User: The target is a bacterial glycosyltransferase 2-like domain-containing protein.

Target sequence: MRVGLVEPKISIIIPVYNVERYLRECLDSVVNQTLKDIEIICVNDGSTDGSPSILKDYASQDDRIVVINKKS

Starting nanobody, numbered sequentially: QVQLVETGGGSVQAGDSLTLSCAASERIDSLLRIGWYRQVPGKEREPVAALHIRKGRTNYADSVEGRFTISRDNAKNTMYLRMSSLKPEDTAVYYCAAAILTETLPLEYYWGQGTQVTVSS

Folding the sequences together gives this model.
């Protein structure tokens, strides 16, 4: 069953600040879990490392991922 | 603030077709997701169909796959649910729902008031 596609059953919020070393492993874990009706909200809090590029790459390939870029 | 207005509900016979409309107060291109849920009294509201605006992906509940089609008309700022081969078990209140991405805050979700669809044997 394809479910909850406007308001998903679970919203996962991932704060992101200068975590390029861990971010791919974290995102892989979340996107591959068994519950499919999720949204993954990644909040980039002004990262200065490779984190924003990793977020953009994952969001381009998974519609459930939403990237919010905060200033400062 | 997104307002959603459903129209097109009514009473029909099993096997008939019916198209629901959802007019949005924001441009549909500015929404993240928009879709349809339904609720039968005494049961939880369940998803029916959804459209991911920028990626163009459509998704359907198993119970309606092959019978219902979600689409949009950007010029009319309207989303549609074309329902065919209707069954009595499709009887429900149908709600339009939308998710919008704000610049600085988590997603916001908006719901219409609902439109009744009744399918008689």
């Amino acid at each position: 069953m394809r479910v909850g596609l406007v308001e998903p059953k679970i919203s996962i919020i991932i704060p992101v600040y200068n975590v390029e070393r861990y971010l791919r492993e974290c995102l892989d874990s979340v996107v591959n879990q068994t519950l499919k009706d999720i949204e993954i909200i990644c909040v980039n809090d002004g990262s200065t490392d490779g984190s924003p590029s990793i977020l953009k790459d994952y969001a381009s390939q998974d519609d459930r991922i939403v990237v919010i870029n905060k200033k400062s | 603030q997104v307002q959603l207005v459903e129209t097109g509900g009514g009473s029909v016979q099993a096997g008939d077709s019916l198209t629901l409309s959802c007019a949005a107060s924001e441009r549909i291109d500015s929404l993240l997701r928009i879709g349809w849920y339904r609720q039968v009294p005494g049961k939880e509201r369940e998803p029916v169909a959804a459209l991911h605006i920028r990626k163009g992906r459509t998704n359907y509940a198993d119970s309606v796959e092959g019978r219902f089609t979600i689409s949009r008309d950007n010029a009319k700022n309207t989303m549609y649910l074309r329902m065919s081969s209707l069954k009595p078990e499709d009887t429900a209140v149908y709600y339009c729902a939308a998710a919008i991405l704000t610049e600085t805050l988590p997603l916001e979700y908006y719901w219409g008031q609902g439109t009744q669809v009744t399918v008689s044997s």

Reply: All structures and binding changes here are computational predictions rather than measurements.

User: What do His52→Ile in the binder's CDR2 and Tyr109→Arg in its CDR3 do?

Reply: The starting nanobody cannot be placed reliably, so its contacts are unknown. Predicted affinity is higher, and this mutant becomes the incumbent. Arg109 forms a salt bridge with target Glu7, while Ile52 grazes target Val66. The charge pair may anchor the binder, though neither replacement is tested alone.

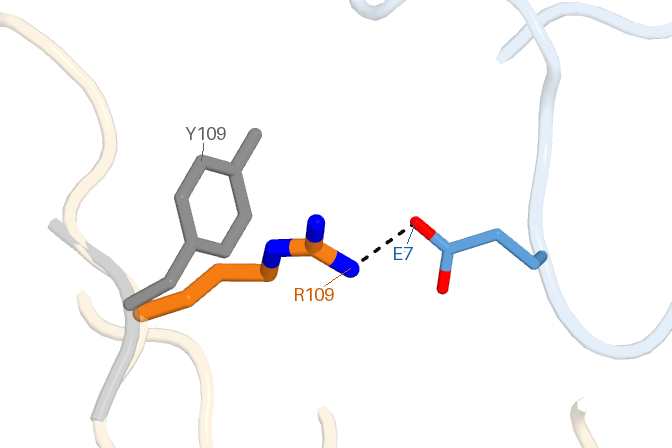
Tyr109→Arg beside target Glu7, with the old binder overlaid on the new pose, the old side chain gray, the new orange and the target blue. These views use one predicted model apiece and draw its polar contacts as dashes; some don't hold up in repeat predictions, and the text doesn't count them.

User: What about Arg57→Ser with Arg109→Asp?

Reply: Arg57 in CDR2 pairs with target Asp63, and Arg109 with target Glu7. Predicted binding is reduced, so the incumbent stays. No reliable pose emerges, plausibly because both salt bridges go and aspartate would repel the glutamate.

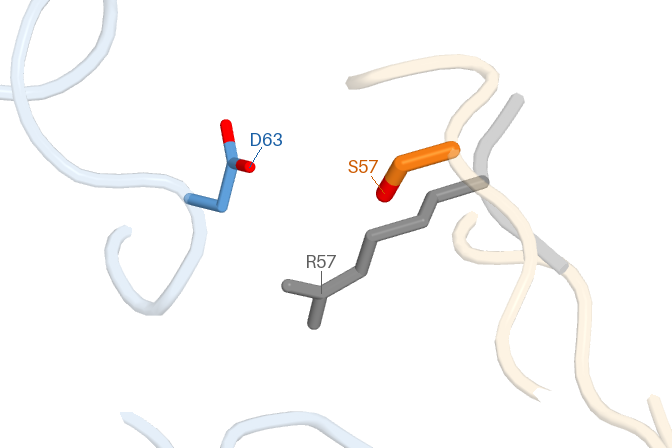
Arg57→Ser beside target Asp63.

User: And Arg33→Tyr with Arg54→Tyr?

Reply: Arg33 in CDR1 makes a salt bridge with target Glu39, while Arg54 in CDR2 lies against target Val66 and Ile68. The predicted loss is large, and both arginines stay. The mutant has no dependable placement, perhaps because neutral, bulky tyrosine cannot replace the charge pair.

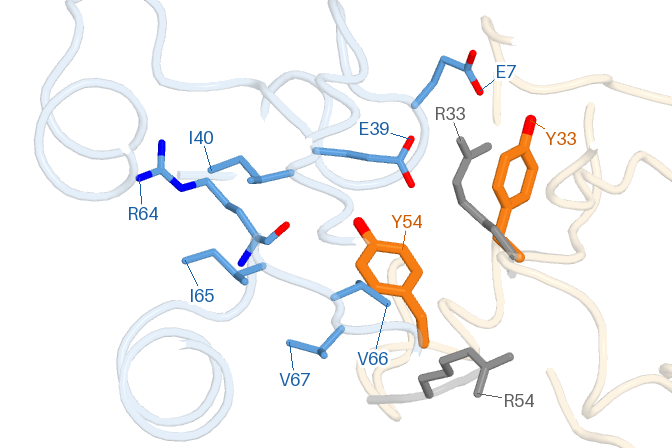
Arg33→Tyr and Arg54→Tyr overlaid on the earlier pose, near target Glu39 and Val66.

User: How do Leu32→Val and Arg54→Val fare?

Reply: Leu32 in CDR1 rests on target Ile68, and Arg54 on target Val66 and Ile68. The modelled interface improves, and both valines are kept. Val32 brushes target Ile41 and Ile68, Val54 meets target Ile68, and Ile52 now settles against target Val66. Compact hydrophobic side chains probably suit these nonpolar strands.

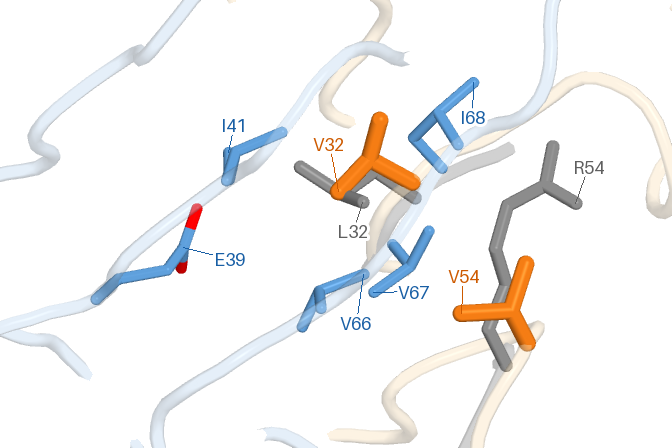
Leu32→Val and Arg54→Val near target Ile41, Val66 and Ile68.

User: What follows from Leu101→Ser and Leu107→Phe?

Reply: In CDR3, Leu101 contacts target Ile13 and Ile68, and Leu107 contacts target Ile41. Predicted affinity is far lower, so the leucines remain. The pose becomes uncertain. Serine may leave nonpolar surface uncovered, and phenylalanine may fit poorly.

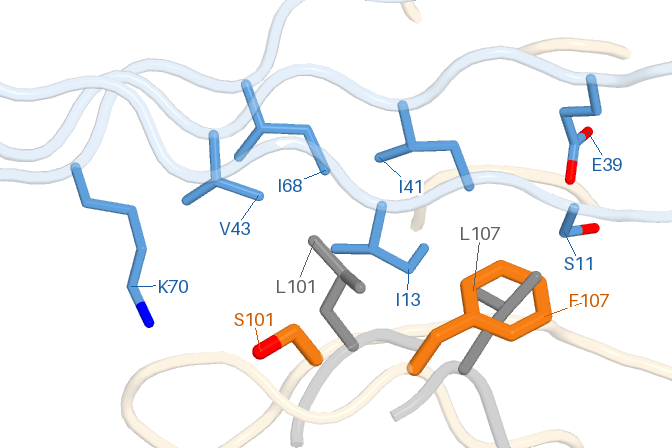
Leu101→Ser and Leu107→Phe near target Ile13, Ile41 and Ile68.

User: And Ile100→Val with Pro106→Arg, also in CDR3?

Reply: Ile100 has no persistent contact, and Pro106 only skims target Ile13. There is a predicted gain, making this the incumbent. Val100 and Arg106 repeat that pattern, while binder Asn59 loses its packing against target Val6. The contacts do not explain the gain.

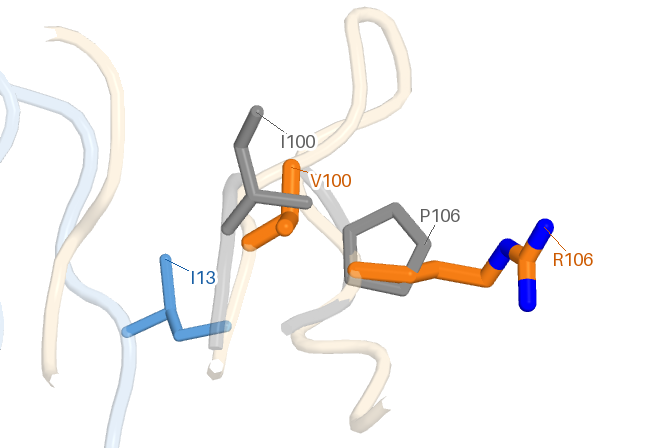
Ile100→Val and Pro106→Arg with target Ile13.

User: What happens with Arg57→Asn and Leu101→Gln?

Reply: Arg57 bridges to target Asp63, and Leu101 now sits against target Ile13 and Val43. The modelled interface deteriorates sharply, and neither replacement is kept. No trustworthy pose remains. A polar amide probably suits that hydrophobic patch poorly, though the lost salt bridge could contribute.

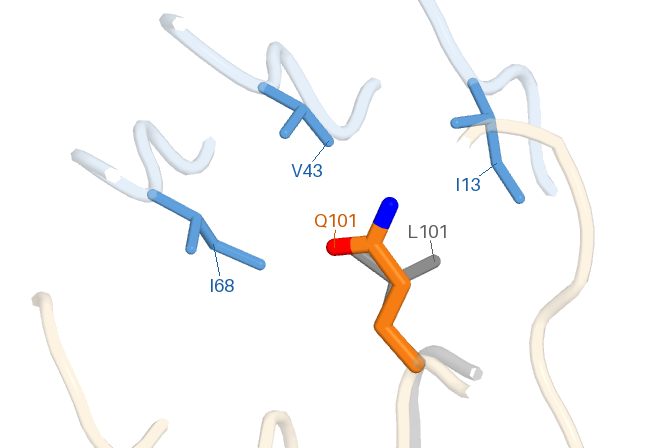
Leu101→Gln near target Ile13, Val43 and Ile68.

User: How about Val32→Ile, Leu105→Val and Leu107→Trp?

Reply: Val32 lightly touches target Glu39, Ile41 and Ile68. In CDR3, Leu105 covers target Pro15 and Val43, and Leu107 covers target Ile41. This mutant is predicted to bind more weakly and is dropped. Ile32 packs against target Ile41, Trp107 against target Ser11 and Ile13, and binder Arg33 and Asn59 gain contacts with target Val6. However, Val105 only grazes target Ile13, Val43 and Lys70, so its shorter reach may outweigh those additions.

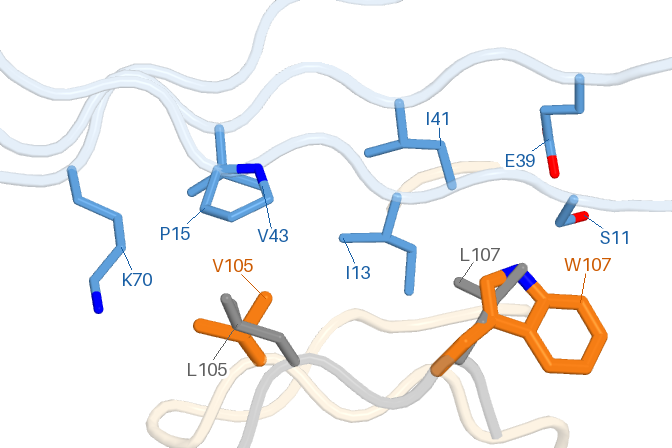
Leu105→Val and Leu107→Trp near target Ile13, Pro15, Ile41 and Val43.

User: What do Arg33→Ile and Leu107→Tyr do?

Reply: Arg33 pairs with target Glu39, and Leu107 rests on target Ile41. Predicted binding is greatly reduced, leaving the incumbent in place. The mutant cannot be positioned confidently. Losing the salt bridge is a plausible cause, as is the bulky ring at binder position 107.

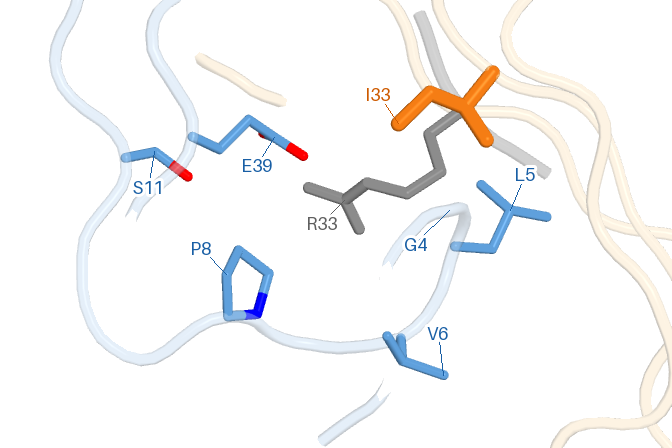
Arg33→Ile near target Val6, Pro8 and Glu39.

User: And Gly56→Asp in CDR2 with Ala99→Asn in CDR3?

Reply: Neither original residue touches the target consistently. Predicted affinity is higher, and both replacements carry forward. The new residues also lack steady contacts, but binder Arg33 gains a hydrogen bond to the backbone of target Val6, and binder Asn59 packs against that valine. The effect may be indirect, through loop shape.

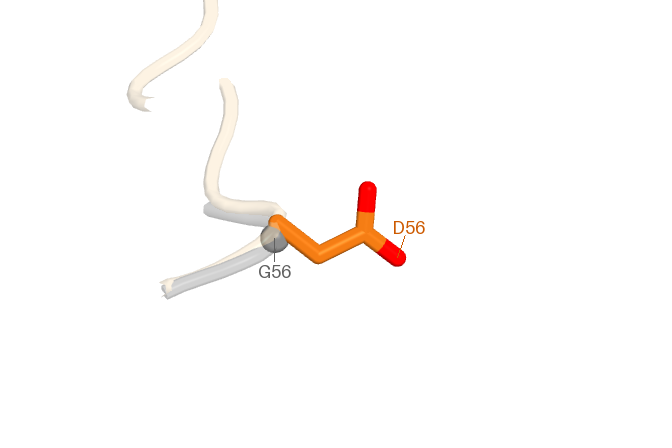
Gly56→Asp, with no target residue close enough to draw.

User: What about Ala50→Met with Arg109→Asn?

Reply: Ala50 in CDR2 touches target Val6, and Arg109 pairs with target Glu7. A large predicted loss leaves the incumbent standing. Met50 still meets target Val6, but Asn109 has no stable partner. Binder Arg33 loses its hydrogen bond to target Val6, and binder Pro47 and Asn59 lose packing against target Glu7 and Leu5, respectively. The missing charge, the added bulk or both may unseat this region.

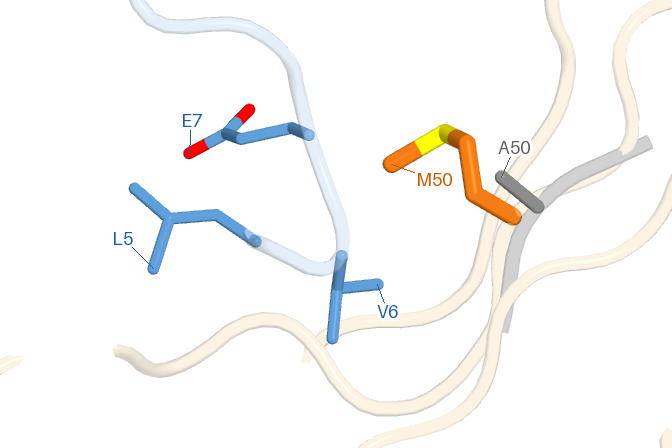
Ala50→Met near target Leu5, Val6 and Glu7.

User: How do Arg57→Phe and Asn59→Arg fare?

Reply: Arg57 pairs with target Asp63 but lies near the like charge of target Arg2. Asn59, also in CDR2, contacts target Leu5 and Val6. Predicted binding is essentially unchanged, so the incumbent stays. Phe57 packs against target Asp63, and Arg59 keeps the asparagine's contacts. The salt bridge seems dispensable, perhaps because the nearby repulsion offsets it.

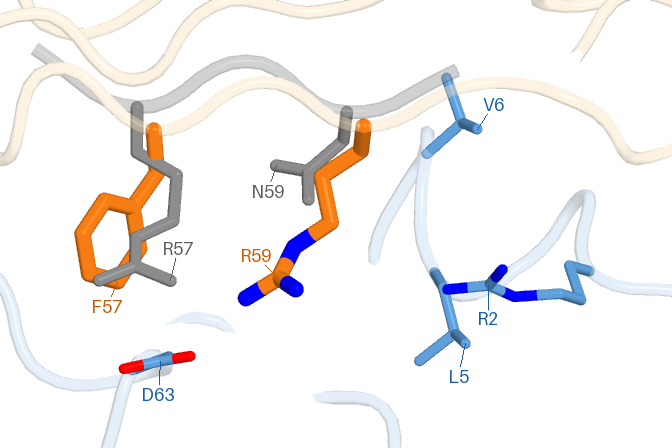
Arg57→Phe and Asn59→Arg near target Arg2, Leu5, Val6 and Asp63.

User: And Ala50→Ile with Arg109→Ala?

Reply: Ala50 sits against target Val6, and Arg109 bridges to target Glu7. Predicted affinity is lower, and the mutant is set aside. Ile50 retains the contact, but Ala109 makes no lasting one. A hydrogen bond to the backbone of target Val6 passes from binder Arg33 to Asn59, which loses its packing against target Leu5. The missing salt bridge is again a likely cause, though not isolated.

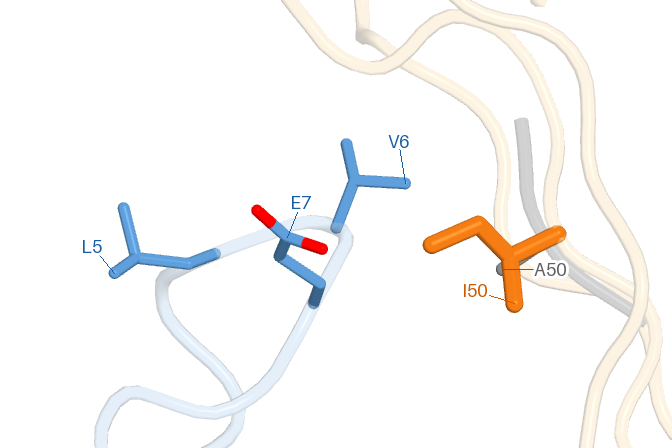
Ala50→Ile near target Leu5, Val6 and Glu7.

User: What comes of Asp29→Glu, Ile52→Arg and Val54→Phe?

Reply: Asp29 in CDR1 has no regular partner, while Ile52 and Val54 both lean on target Val66. The modelled interface deteriorates, so none is adopted. Glu29 stays unengaged, Arg52 merely brushes target Leu5, Asp63 and Arg64, and Phe54 covers target Val66 and Ile68. Binder Arg33 and Lys55 each lose a hydrogen bond to the target backbone, gaining a salt bridge with target Glu7 and packing against target Asp63, respectively. Trading hydrophobic packing for a charge at binder position 52 may be the main cost.

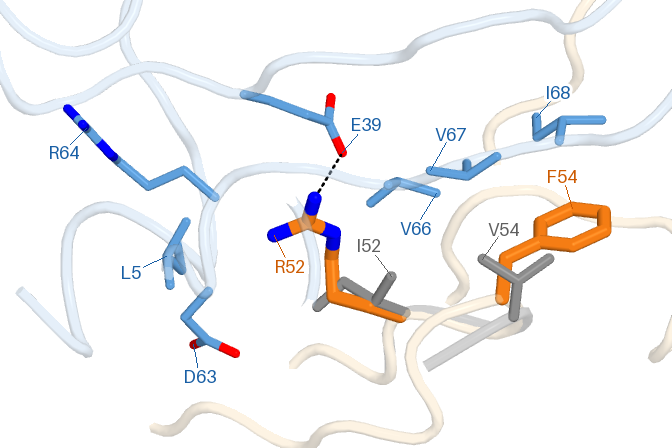
Ile52→Arg and Val54→Phe near target Leu5, Asp63, Val66 and Ile68.

User: How about Leu101→Gly with Leu107→Glu?

Reply: Leu101 lies against target Ile13 and Val43, and Leu107 against target Ile41. Predicted affinity is far lower, so the incumbent keeps both leucines. The mutant has no reliable placement. Glycine offers no side chain to cover this hydrophobic patch, and glutamate brings a charge to it, so either could account for the loss.

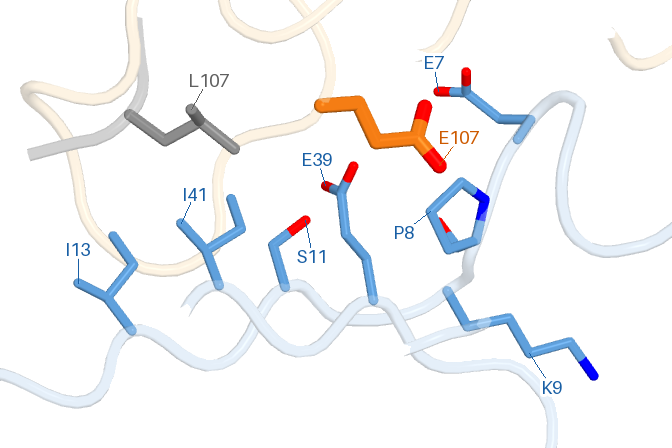
Leu107→Glu overlaid on the earlier pose, near target Ser11, Ile13, Glu39 and Ile41.

User: What about Leu31→Phe, Arg57→Leu and Asn59→Gly?

Reply: Leu31 in CDR1 lacks a steady contact, Arg57 pairs with target Asp63 near target Arg2, and Asn59 lies on target Leu5 and Val6. The mutant is predicted to bind more tightly and becomes the incumbent. Leu57 packs against target Leu5 and Asp63, Gly59 skims target Leu5 and Val6, and Phe31 remains unengaged. Binder Val32 and Lys55 gain packing against target Ile41 and Asp63, respectively. Nonpolar contact without charge repulsion may help, but no single replacement can be credited.

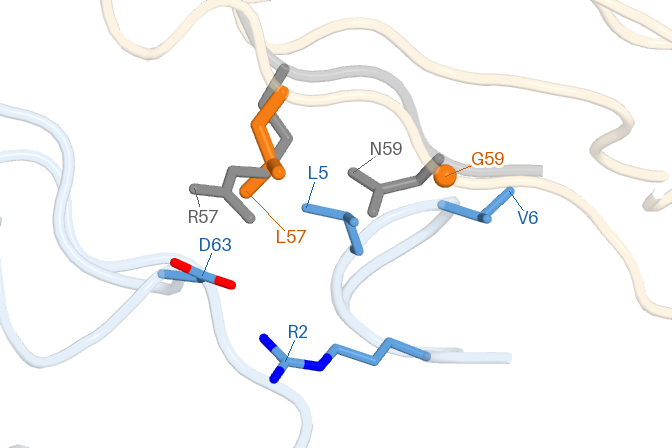
Arg57→Leu and Asn59→Gly near target Arg2, Leu5, Val6 and Asp63.

User: And Lys55→Arg with Leu57→Met?

Reply: Lys55 in CDR2 hydrogen-bonds to the backbone of target Ala59, Asp62 and Ile65 and touches target Asp63. Leu57 contacts target Leu5 and Asp63. Predicted affinity is about the same, so the incumbent holds. Met57 keeps the leucine's contacts. Arg55 loses the bond to target Asp62 but adds a salt bridge with target Asp63 and packing against target Val66, changes that may cancel.

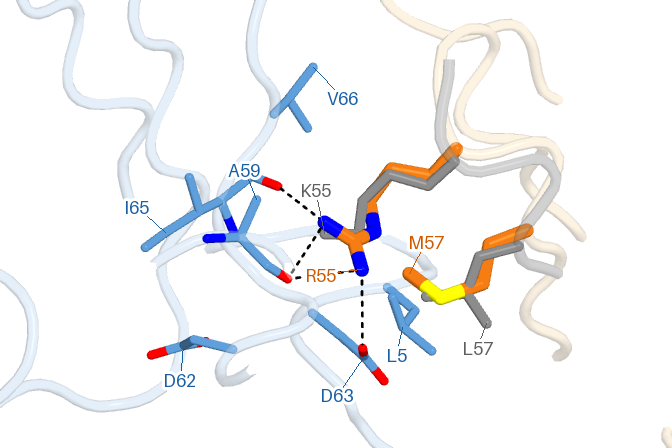
Lys55→Arg and Leu57→Met near target Leu5, Asp62, Asp63 and Val66.

User: Which design is best overall?

Reply: The incumbent, predicted to bind far more tightly than the start and placed with confidence: QVQLVETGGGSVQAGDSLTLSCAASERIDSFVRIGWYRQVPGKEREPVAALIIVKDLTGYADSVEGRFTISRDNAKNTMYLRMSSLKPEDTAVYYCAANVLTETLRLERYWGQGTQVTVSS

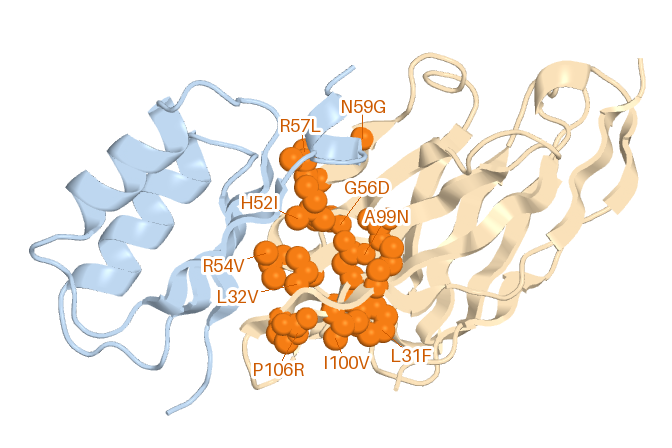
The whole complex, with the target pale blue, the binder pale orange and side chains that differ from the start as orange spheres.

User: What does this target want from a binder?

Reply: The predictions favor arginines at binder positions 33 and 109, facing target Glu39 and Glu7, and a basic hydrogen-bond donor at 55. They favor aliphatic binder residues on the nonpolar surface: Val32 and Leu107 on target Ile41, Ile52 on target Leu5 and Val66, Leu105 on target Pro15 and Val43, and leucine or methionine at 57 on target Leu5. Framework Tyr37 and Pro47, with Ala50, hold target Val6 and Glu7.

The predictions disfavor removing either arginine, replacing binder Leu101 with a polar or tiny residue, putting charge at 52, shortening 105, or enlarging 50 or 107. Because the replacements come in groups, each preference remains an inference.